Mutating a nanobody against a DUF1801 protein

The target is a DUF1801 domain-containing protein from an Acidimicrobiia bacterium, and the binder is a 121-residue nanobody. All structures and binding effects here are model predictions, not experimental findings.

Target sequence: MTNNELIAELFDEHDPHVAGLARQVRNLMRDILPGCEERVYRGWHGIGYVHPDLGYLGGIFPRSDVVKLGFEHGEKLHDLHGRLERPGTRVAYMNFYSASDIDQDLIESFLAQLGAI

Starting nanobody: QVQLQESGGGLVQAGGSLRLSCAASGRRLAYYNMGWYRQAPGKERELVATIKIDGSTNYADSVRGRFTIARDNAKNTVYLQMNSLNPEDTAVYYCNARQFNIRIVKTVDYWGQGTQVTVSS

A model of the two together, with the target as the first chain:
């Protein structure tokens, strides 16, 4: 089974709305990070992005009614618009309930900030 | 790719004021460290002012207290308010946007074409 087939299976374990939203976020992440490896994390019900030079940057975690996009080193990110849910330590999440929540410029800004650490 | 266009330059008498504008297109400038630089004839380009994405500012000693950098993210524009101008402020003023490019793992600078400021005595 290919990595793409494993990712499709993982996303399809969720409601069609969530699965579709996860695919939209994934398409965007692949466009921004074409050199990163996509790893399936079954225990976390998500996929992670590993940069060959920068290491693990974060991942896509579909849930019951939301898609979470996690950013490593989230405590170091400047959150201009208050879009990050912070657990108080190293990982912060953007939450997407609909396609209108997907802000490409903001996602790119957070990734640029991560790269600059 | 962000594109930057400066405006607001011109001729002004010493003691006067000007406000420079830098309009960004293609990308939201809110997510760039922004700056103003200037270059007088026969001199190297020098830093005038910066504003980081967190809002913190920095100024060259020669302009501190006279110049103010500000950004308006809703208008996708950064400003340089220049007060108490003197002839030594005569230069071409350039807008700069700086961001880490994750694709090449390097910080990249983007520049406008410049706007002339001339301060007469």
């Amino acid at each position: 089974m290919t990595n793409n087939e494993l990712i499709a299976e993982l996303f399809d374990e969720h409601d069609p709305h969530v699965a579709g939203l996860a695919r939209q976020v994934r398409n965007l992440m692949r466009d921004i990070l074409p050199g990163c490896e996509e790893r399936v994390y079954r225990g976390w019900h998500g996929i992670g992005y590993v940069h060959p030079d920068l290491g693990y940057l974060g991942g896509i975690f579909p849930r019951s009614d939301v898609v979470k996009l996690g950013f490593e080193h989230g405590e170091k990110l400047h959150d201009l618009h208050g879009r990050l849910e912070r657990p108080g330590t190293r990982v912060a999440y953007m939450n997407f309930y609909s396609a209108s929540d997907i802000d490409q410029d903001l996602i790119e800004s957070f990734l640029a900030q991560l790269g600059a650490i | 790719q962000v594109q930057l266009q400066e405006s607001g330059g011109g001729l002004v008498q010493a003691g006067g004021s000007l406000r420079l504008s830098c309009a960004a297109s293609g990308r939201r400038l809110a997510y760039y460290n922004m700056g103003w630089y200037r270059q007088a004839p026969g001199k190297e380009r020098e830093l005038v002012a910066t504003i980081k994405i967190d809002g913190s500012t920095n100024y060259a000693d020669s302009v501190r207290g006279r110049f103010t950098i500000a950004r308006d993210n809703a208008k996708n524009t950064v400003y340089l308010q220049m007060n108490s101008l003197n002839p030594e402020d005569t230069a071409v003023y350039y807008c700069n946007a700086r961001q880490f490019n994750i694709r090449i793992v390097k910080t990249v600078d983007y520049w406008g074409q410049g706007t002339q400021v001339t301060v007469s005595s």

Numbering runs sequentially along each chain, without an antibody scheme, and mutations are always in the nanobody. At the start, CDR1 uses R27 and R28 to form salt bridges with the target's E108, D103 and D105, while its Y31 nestles around target L80 and H81. CDR2 meets target H78. In CDR3, F100 covers the target's helical A112, G115 and A116, I102 lies against target L33, L54 and L111, and R103 hydrogen-bonds to the backbone of target D31.

1. What do A30V and I102Y do? Result: a large predicted loss. No reliable pose emerges. The nanobody's A30 only grazes target L80, whereas its I102 sits among three target leucines. A bulky, polar-tipped tyrosine may fit poorly there, though the paired changes cannot be separated.

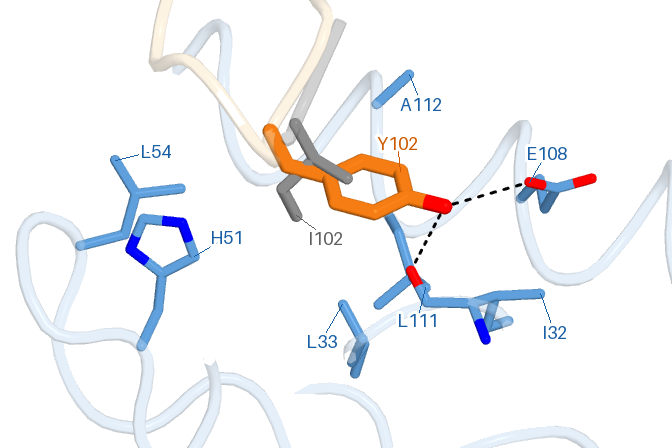
I102Y near target L33, L54 and L111, with the old side chain gray, the new one orange and target residues blue. Only one of the repeated predictions is pictured each time, with dashes for its possible hydrogen bonds; the discussion ignores those that don't recur across predictions.

2. How do R28H and A30L fare? Result: the design ranks lower, and its placement is uncertain. Histidine is shorter than arginine and mostly neutral, so it probably cannot keep the salt bridges to target D103 and D105. The larger leucine near target L80 may also contribute.

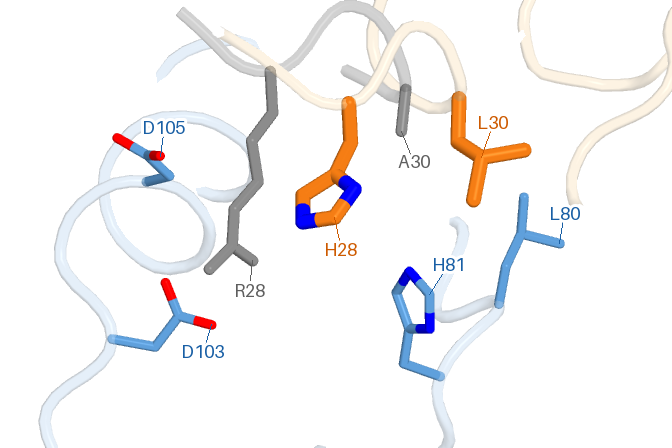
R28H and A30L near target L80, H81, D103 and D105.

3. What about Y32Q with Q99Y? Result: the pair outperforms the start in silico and becomes the working design. Position 32 has no consistent contact before or after, and position 99 loses touch with target A112, so direct contacts do not explain the gain. Elsewhere, the nanobody's R27 gains a hydrogen bond to target S109 and its Y31 gains one to the target's L80 backbone, while CDR2 loosens around target H78.

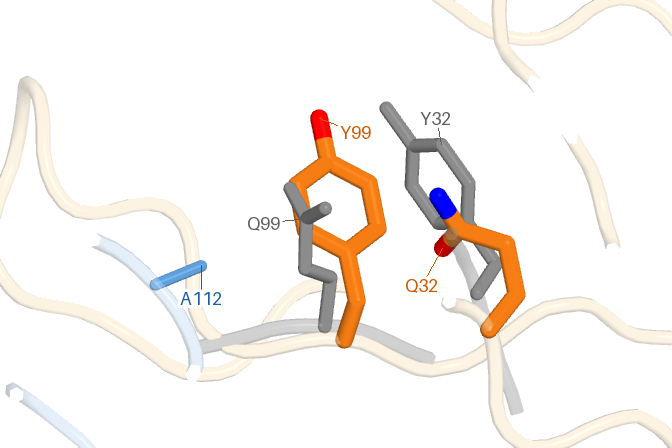
Q99Y and Y32Q with target A112.

4. What follows from Y31E and D54Y? Result: they are predicted to impair binding severely. The model finds no convincing pose. Glutamate removes a ring that rests against target L80, H81, L106 and S109, and brings negative charge toward an acidic region. That seems the likelier cause, since the nanobody's D54 only brushes target H78.

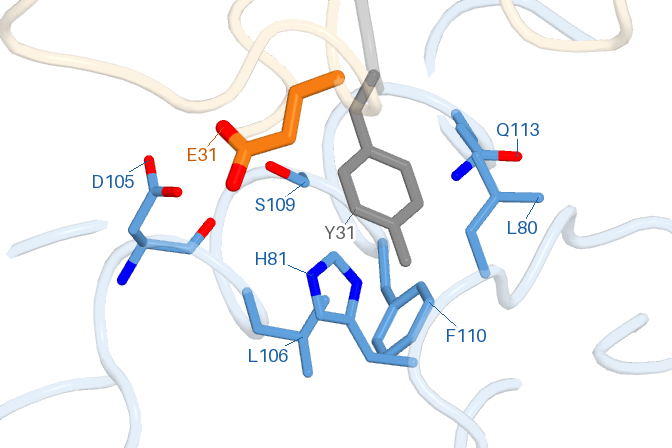
Y31E, laid onto the earlier pose, near target L80, H81, L106 and S109.

5. How do R28Y and F100W compare with the working design? Result: they rank far lower. The new tyrosine trades salt bridges for contact with target H81, D103, D105 and L106, plus a hydrogen bond to D103. Tryptophan meets the same target A112, G115 and A116 as phenylalanine. Lost charge pairing or extra bulk could be responsible, but the contacts do not settle it.

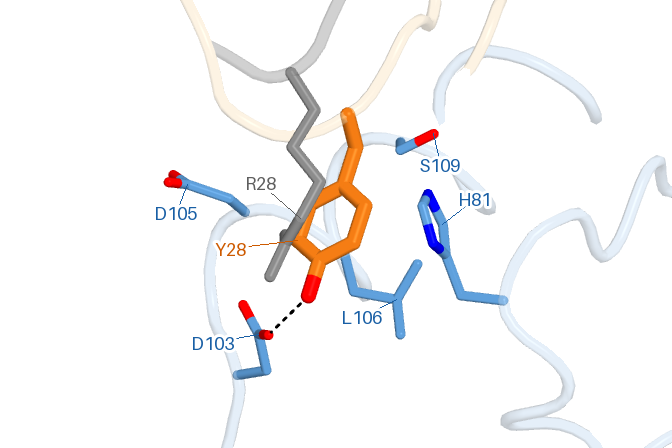
R28Y beside target H81, D103, D105 and L106.

6. What happens with R27G and R103D? Result: a predicted loss. Glycine gives up a salt bridge to target D105 and a hydrogen bond to S109. The nanobody's R103, by now paired with target D31 and E108, becomes an aspartate that sits by target L33, P34, G35 and H51 in a shifted pose. Removing two positive charges plausibly suits this acidic surface poorly.

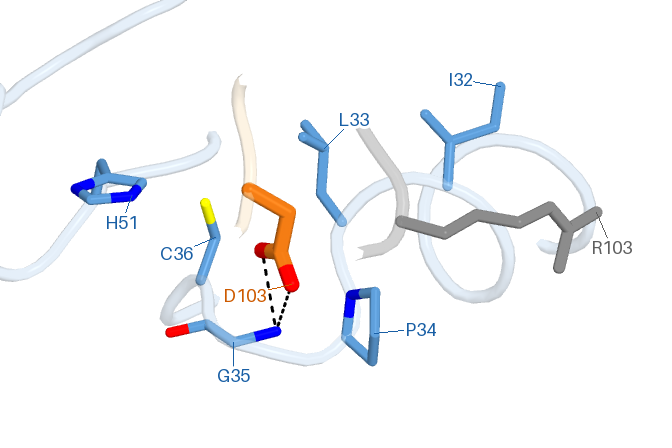
R103D near target L33, P34, G35 and H51, with the old binder laid onto the new pose.

7. And R28N with R103N? Result: the design underperforms in silico. The nanobody's N28 keeps only a backbone hydrogen bond to target D105, while its N103 bonds to the backbone of target I32 and touches P34. Both positions lose their salt bridges, which short, neutral amides apparently do not make up for.

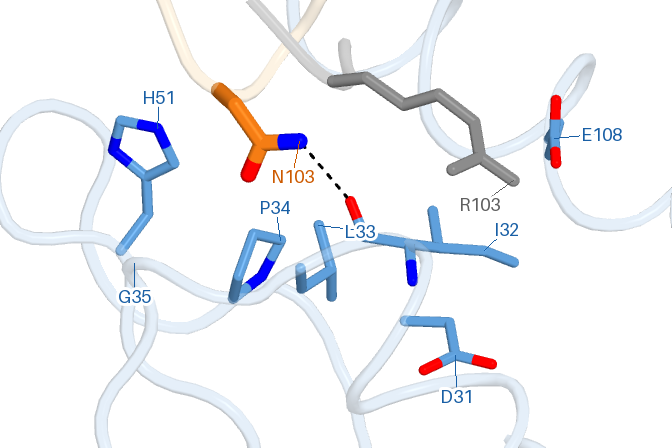
R103N among target D31, I32, P34 and E108.

8. Where do Y31W and I102D lead? Result: the design ranks far lower, with no dependable pose. Tryptophan may crowd the space tyrosine fills by target L80 and H81. Aspartate puts a charge where isoleucine meets target L33 and L111, and burying charge among leucines is usually costly. Either could explain the drop.

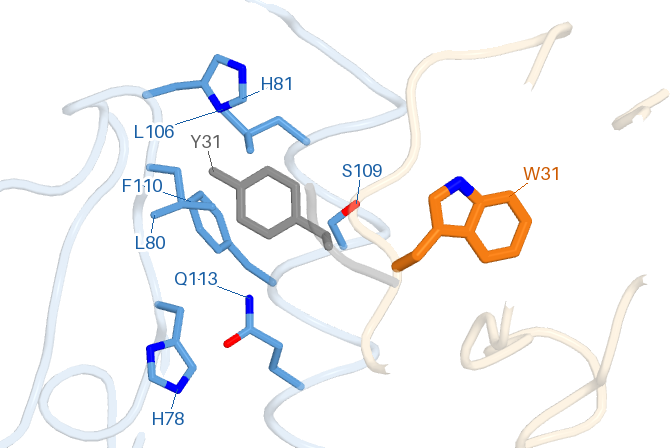
Y31W, laid onto the earlier pose, near target L80, H81 and L106.

9. What is the effect of R28F and A30V? Result: they are predicted to improve binding, and both join the working design. Phenylalanine gives up the salt bridges but spreads across target H81, D103, D105 and L106, and its backbone hydrogen-bonds to target S109. Valine reaches target Q113, and the nanobody's Q32, N73 and Y99 pick up target A116, L80 and A112, respectively. Better packing may outweigh the lost charge. A30V also appears in design 1, which points to I102Y as the problem there, although the background differs.

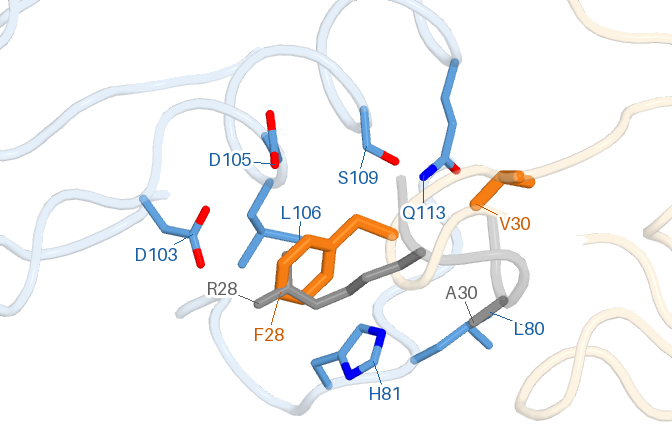
R28F and A30V near target H81, D103, D105, L106 and Q113.

10. How do R27T and F28Q perform? Result: a large predicted loss. The pose shifts, threonine loses arginine's backbone hydrogen bond to target H81, and glutamine touches only target L80. A flexible, polar side chain seems a poor substitute for the ring's broad footprint, though R27T may share the blame.

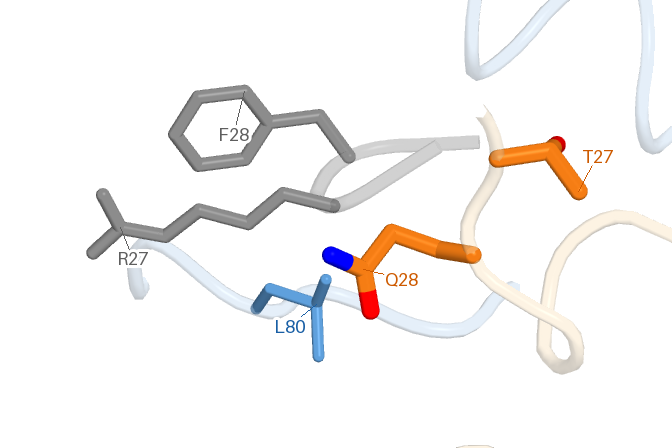
F28Q and R27T with target L80, the old binder laid onto the new pose.

11. What about two added hydroxyls, F28Y and F100Y? Result: the design underperforms badly in silico. The nanobody's Y28 keeps the ring's neighbors and hydrogen-bonds to target D103, but loses the backbone bond to S109. Its Y100 and I102 both lose target A112. As in design 5, tyrosine at 28 comes with a change at 100, so neither is isolated.

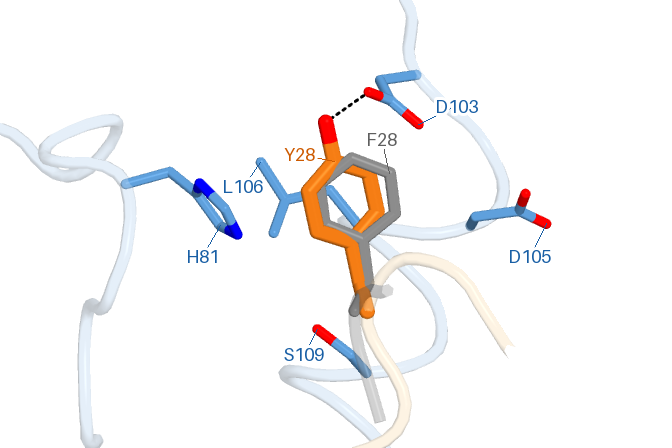
F28Y beside target H81, D103, D105, L106 and S109.

12. What do L29F and F100L bring? Result: they rank far lower. Position 29 goes from skimming target S109 to no lasting contact. Leucine at 100 keeps target G115 but loses A112 and A116. These small target residues leave a flat stretch of helix that a ring probably covers better than a branched chain.

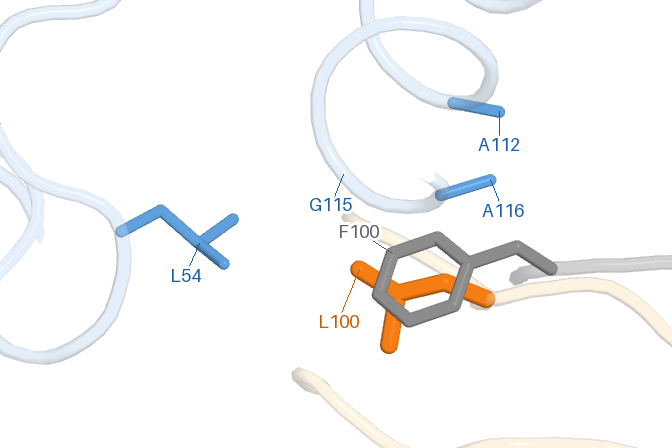
F100L over target A112, G115 and A116.

13. How does the pair Y99F and F100T do? Result: it is predicted to impair binding sharply. Position 99 still meets target A112, but the small, polar threonine reaches only target A116. Lost coverage of the helix is again the likely cause.

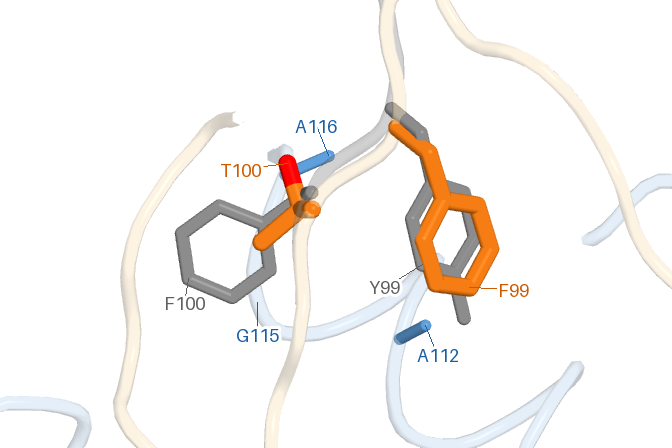
F100T and Y99F by target A112, G115 and A116.

14. What comes of V30E and R103N? Result: a large predicted loss. Glutamate leaves target Q113 for L80 and H81, hydrogen-bonding to the latter, and the shifted pose pulls the nanobody's F28 off target H81, L106 and S109. Asparagine again forfeits the salt bridges to target D31 and E108. Both mutations make the binder more negative, which probably hurts against this acidic face.

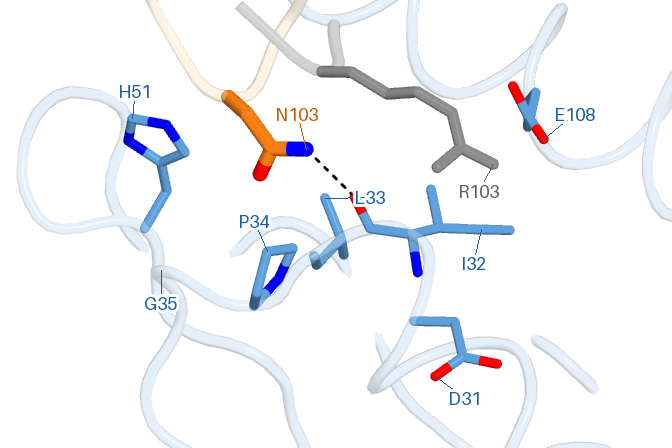
R103N near target D31, I32, P34 and E108.

15. What if F28R is combined with V105G? Result: the design ranks far lower and has no trustworthy pose. Arginine replaces the ring's packing around target H81 and L106, while glycine removes the side chain touching target L54 and may loosen CDR3. Earlier designs hold a pose with arginine at 28, so V105G may matter considerably.

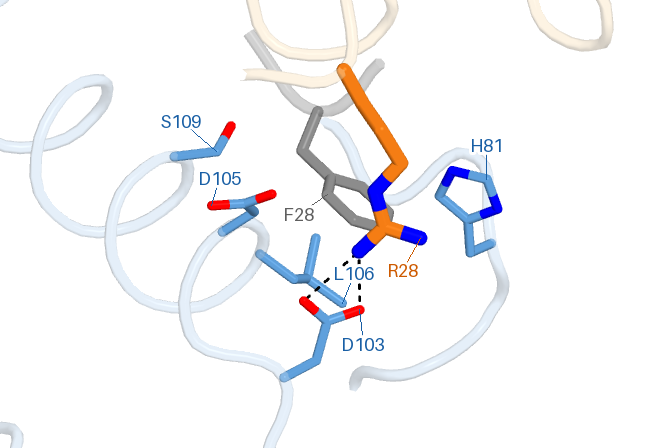
F28R near target H81, D103, D105 and L106.

16. How do Y31F and Y99H fare? Result: a predicted gain, and both enter the working design. Position 31 has had no stable contact since design 9 and gains none, while histidine at 99 only grazes the target A112 that tyrosine rested against. The nanobody's R27 gains salt bridges to target D103 and D105, so the benefit may be indirect.

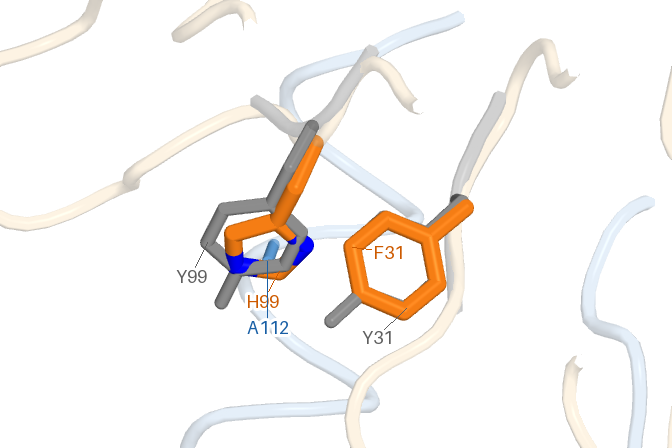
Y99H and Y31F with target A112.

Design 16 is the best overall and ranks far above the start, with a confidently predicted interface. It carries R28F, A30V, Y31F, Y32Q and Q99H.

Final nanobody: QVQLQESGGGLVQAGGSLRLSCAASGRFLVFQNMGWYRQAPGKERELVATIKIDGSTNYADSVRGRFTIARDNAKNTVYLQMNSLNPEDTAVYYCNARHFNIRIVKTVDYWGQGTQVTVSS

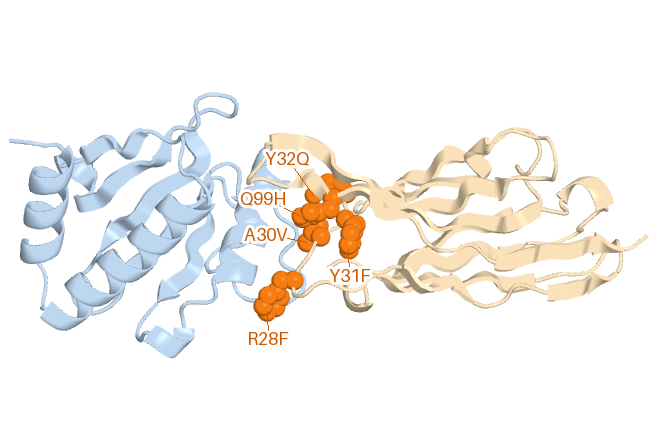
The final complex, with the target pale blue, the binder pale orange and side chains that differ from the start as orange spheres.

So what does this target want? Because mutations come in pairs, each preference is an inference, but the predictions favor hydrophobic contacts flanked by positive charge. In CDR1, that means phenylalanine at 28 against target H81 and L106, valine at 30 by target Q113, and arginine at 27 for target D103 and D105. In CDR3, it means phenylalanine at 100 over target A112, G115 and A116, isoleucine at 102 against target L33 and L111, arginine at 103 for target D31 and E108, and valine at 105 by target L54. The predictions argue against adding acidic side chains, removing those two arginines, putting tyrosine or aspartate at 102, or making position 100 smaller, larger or more polar.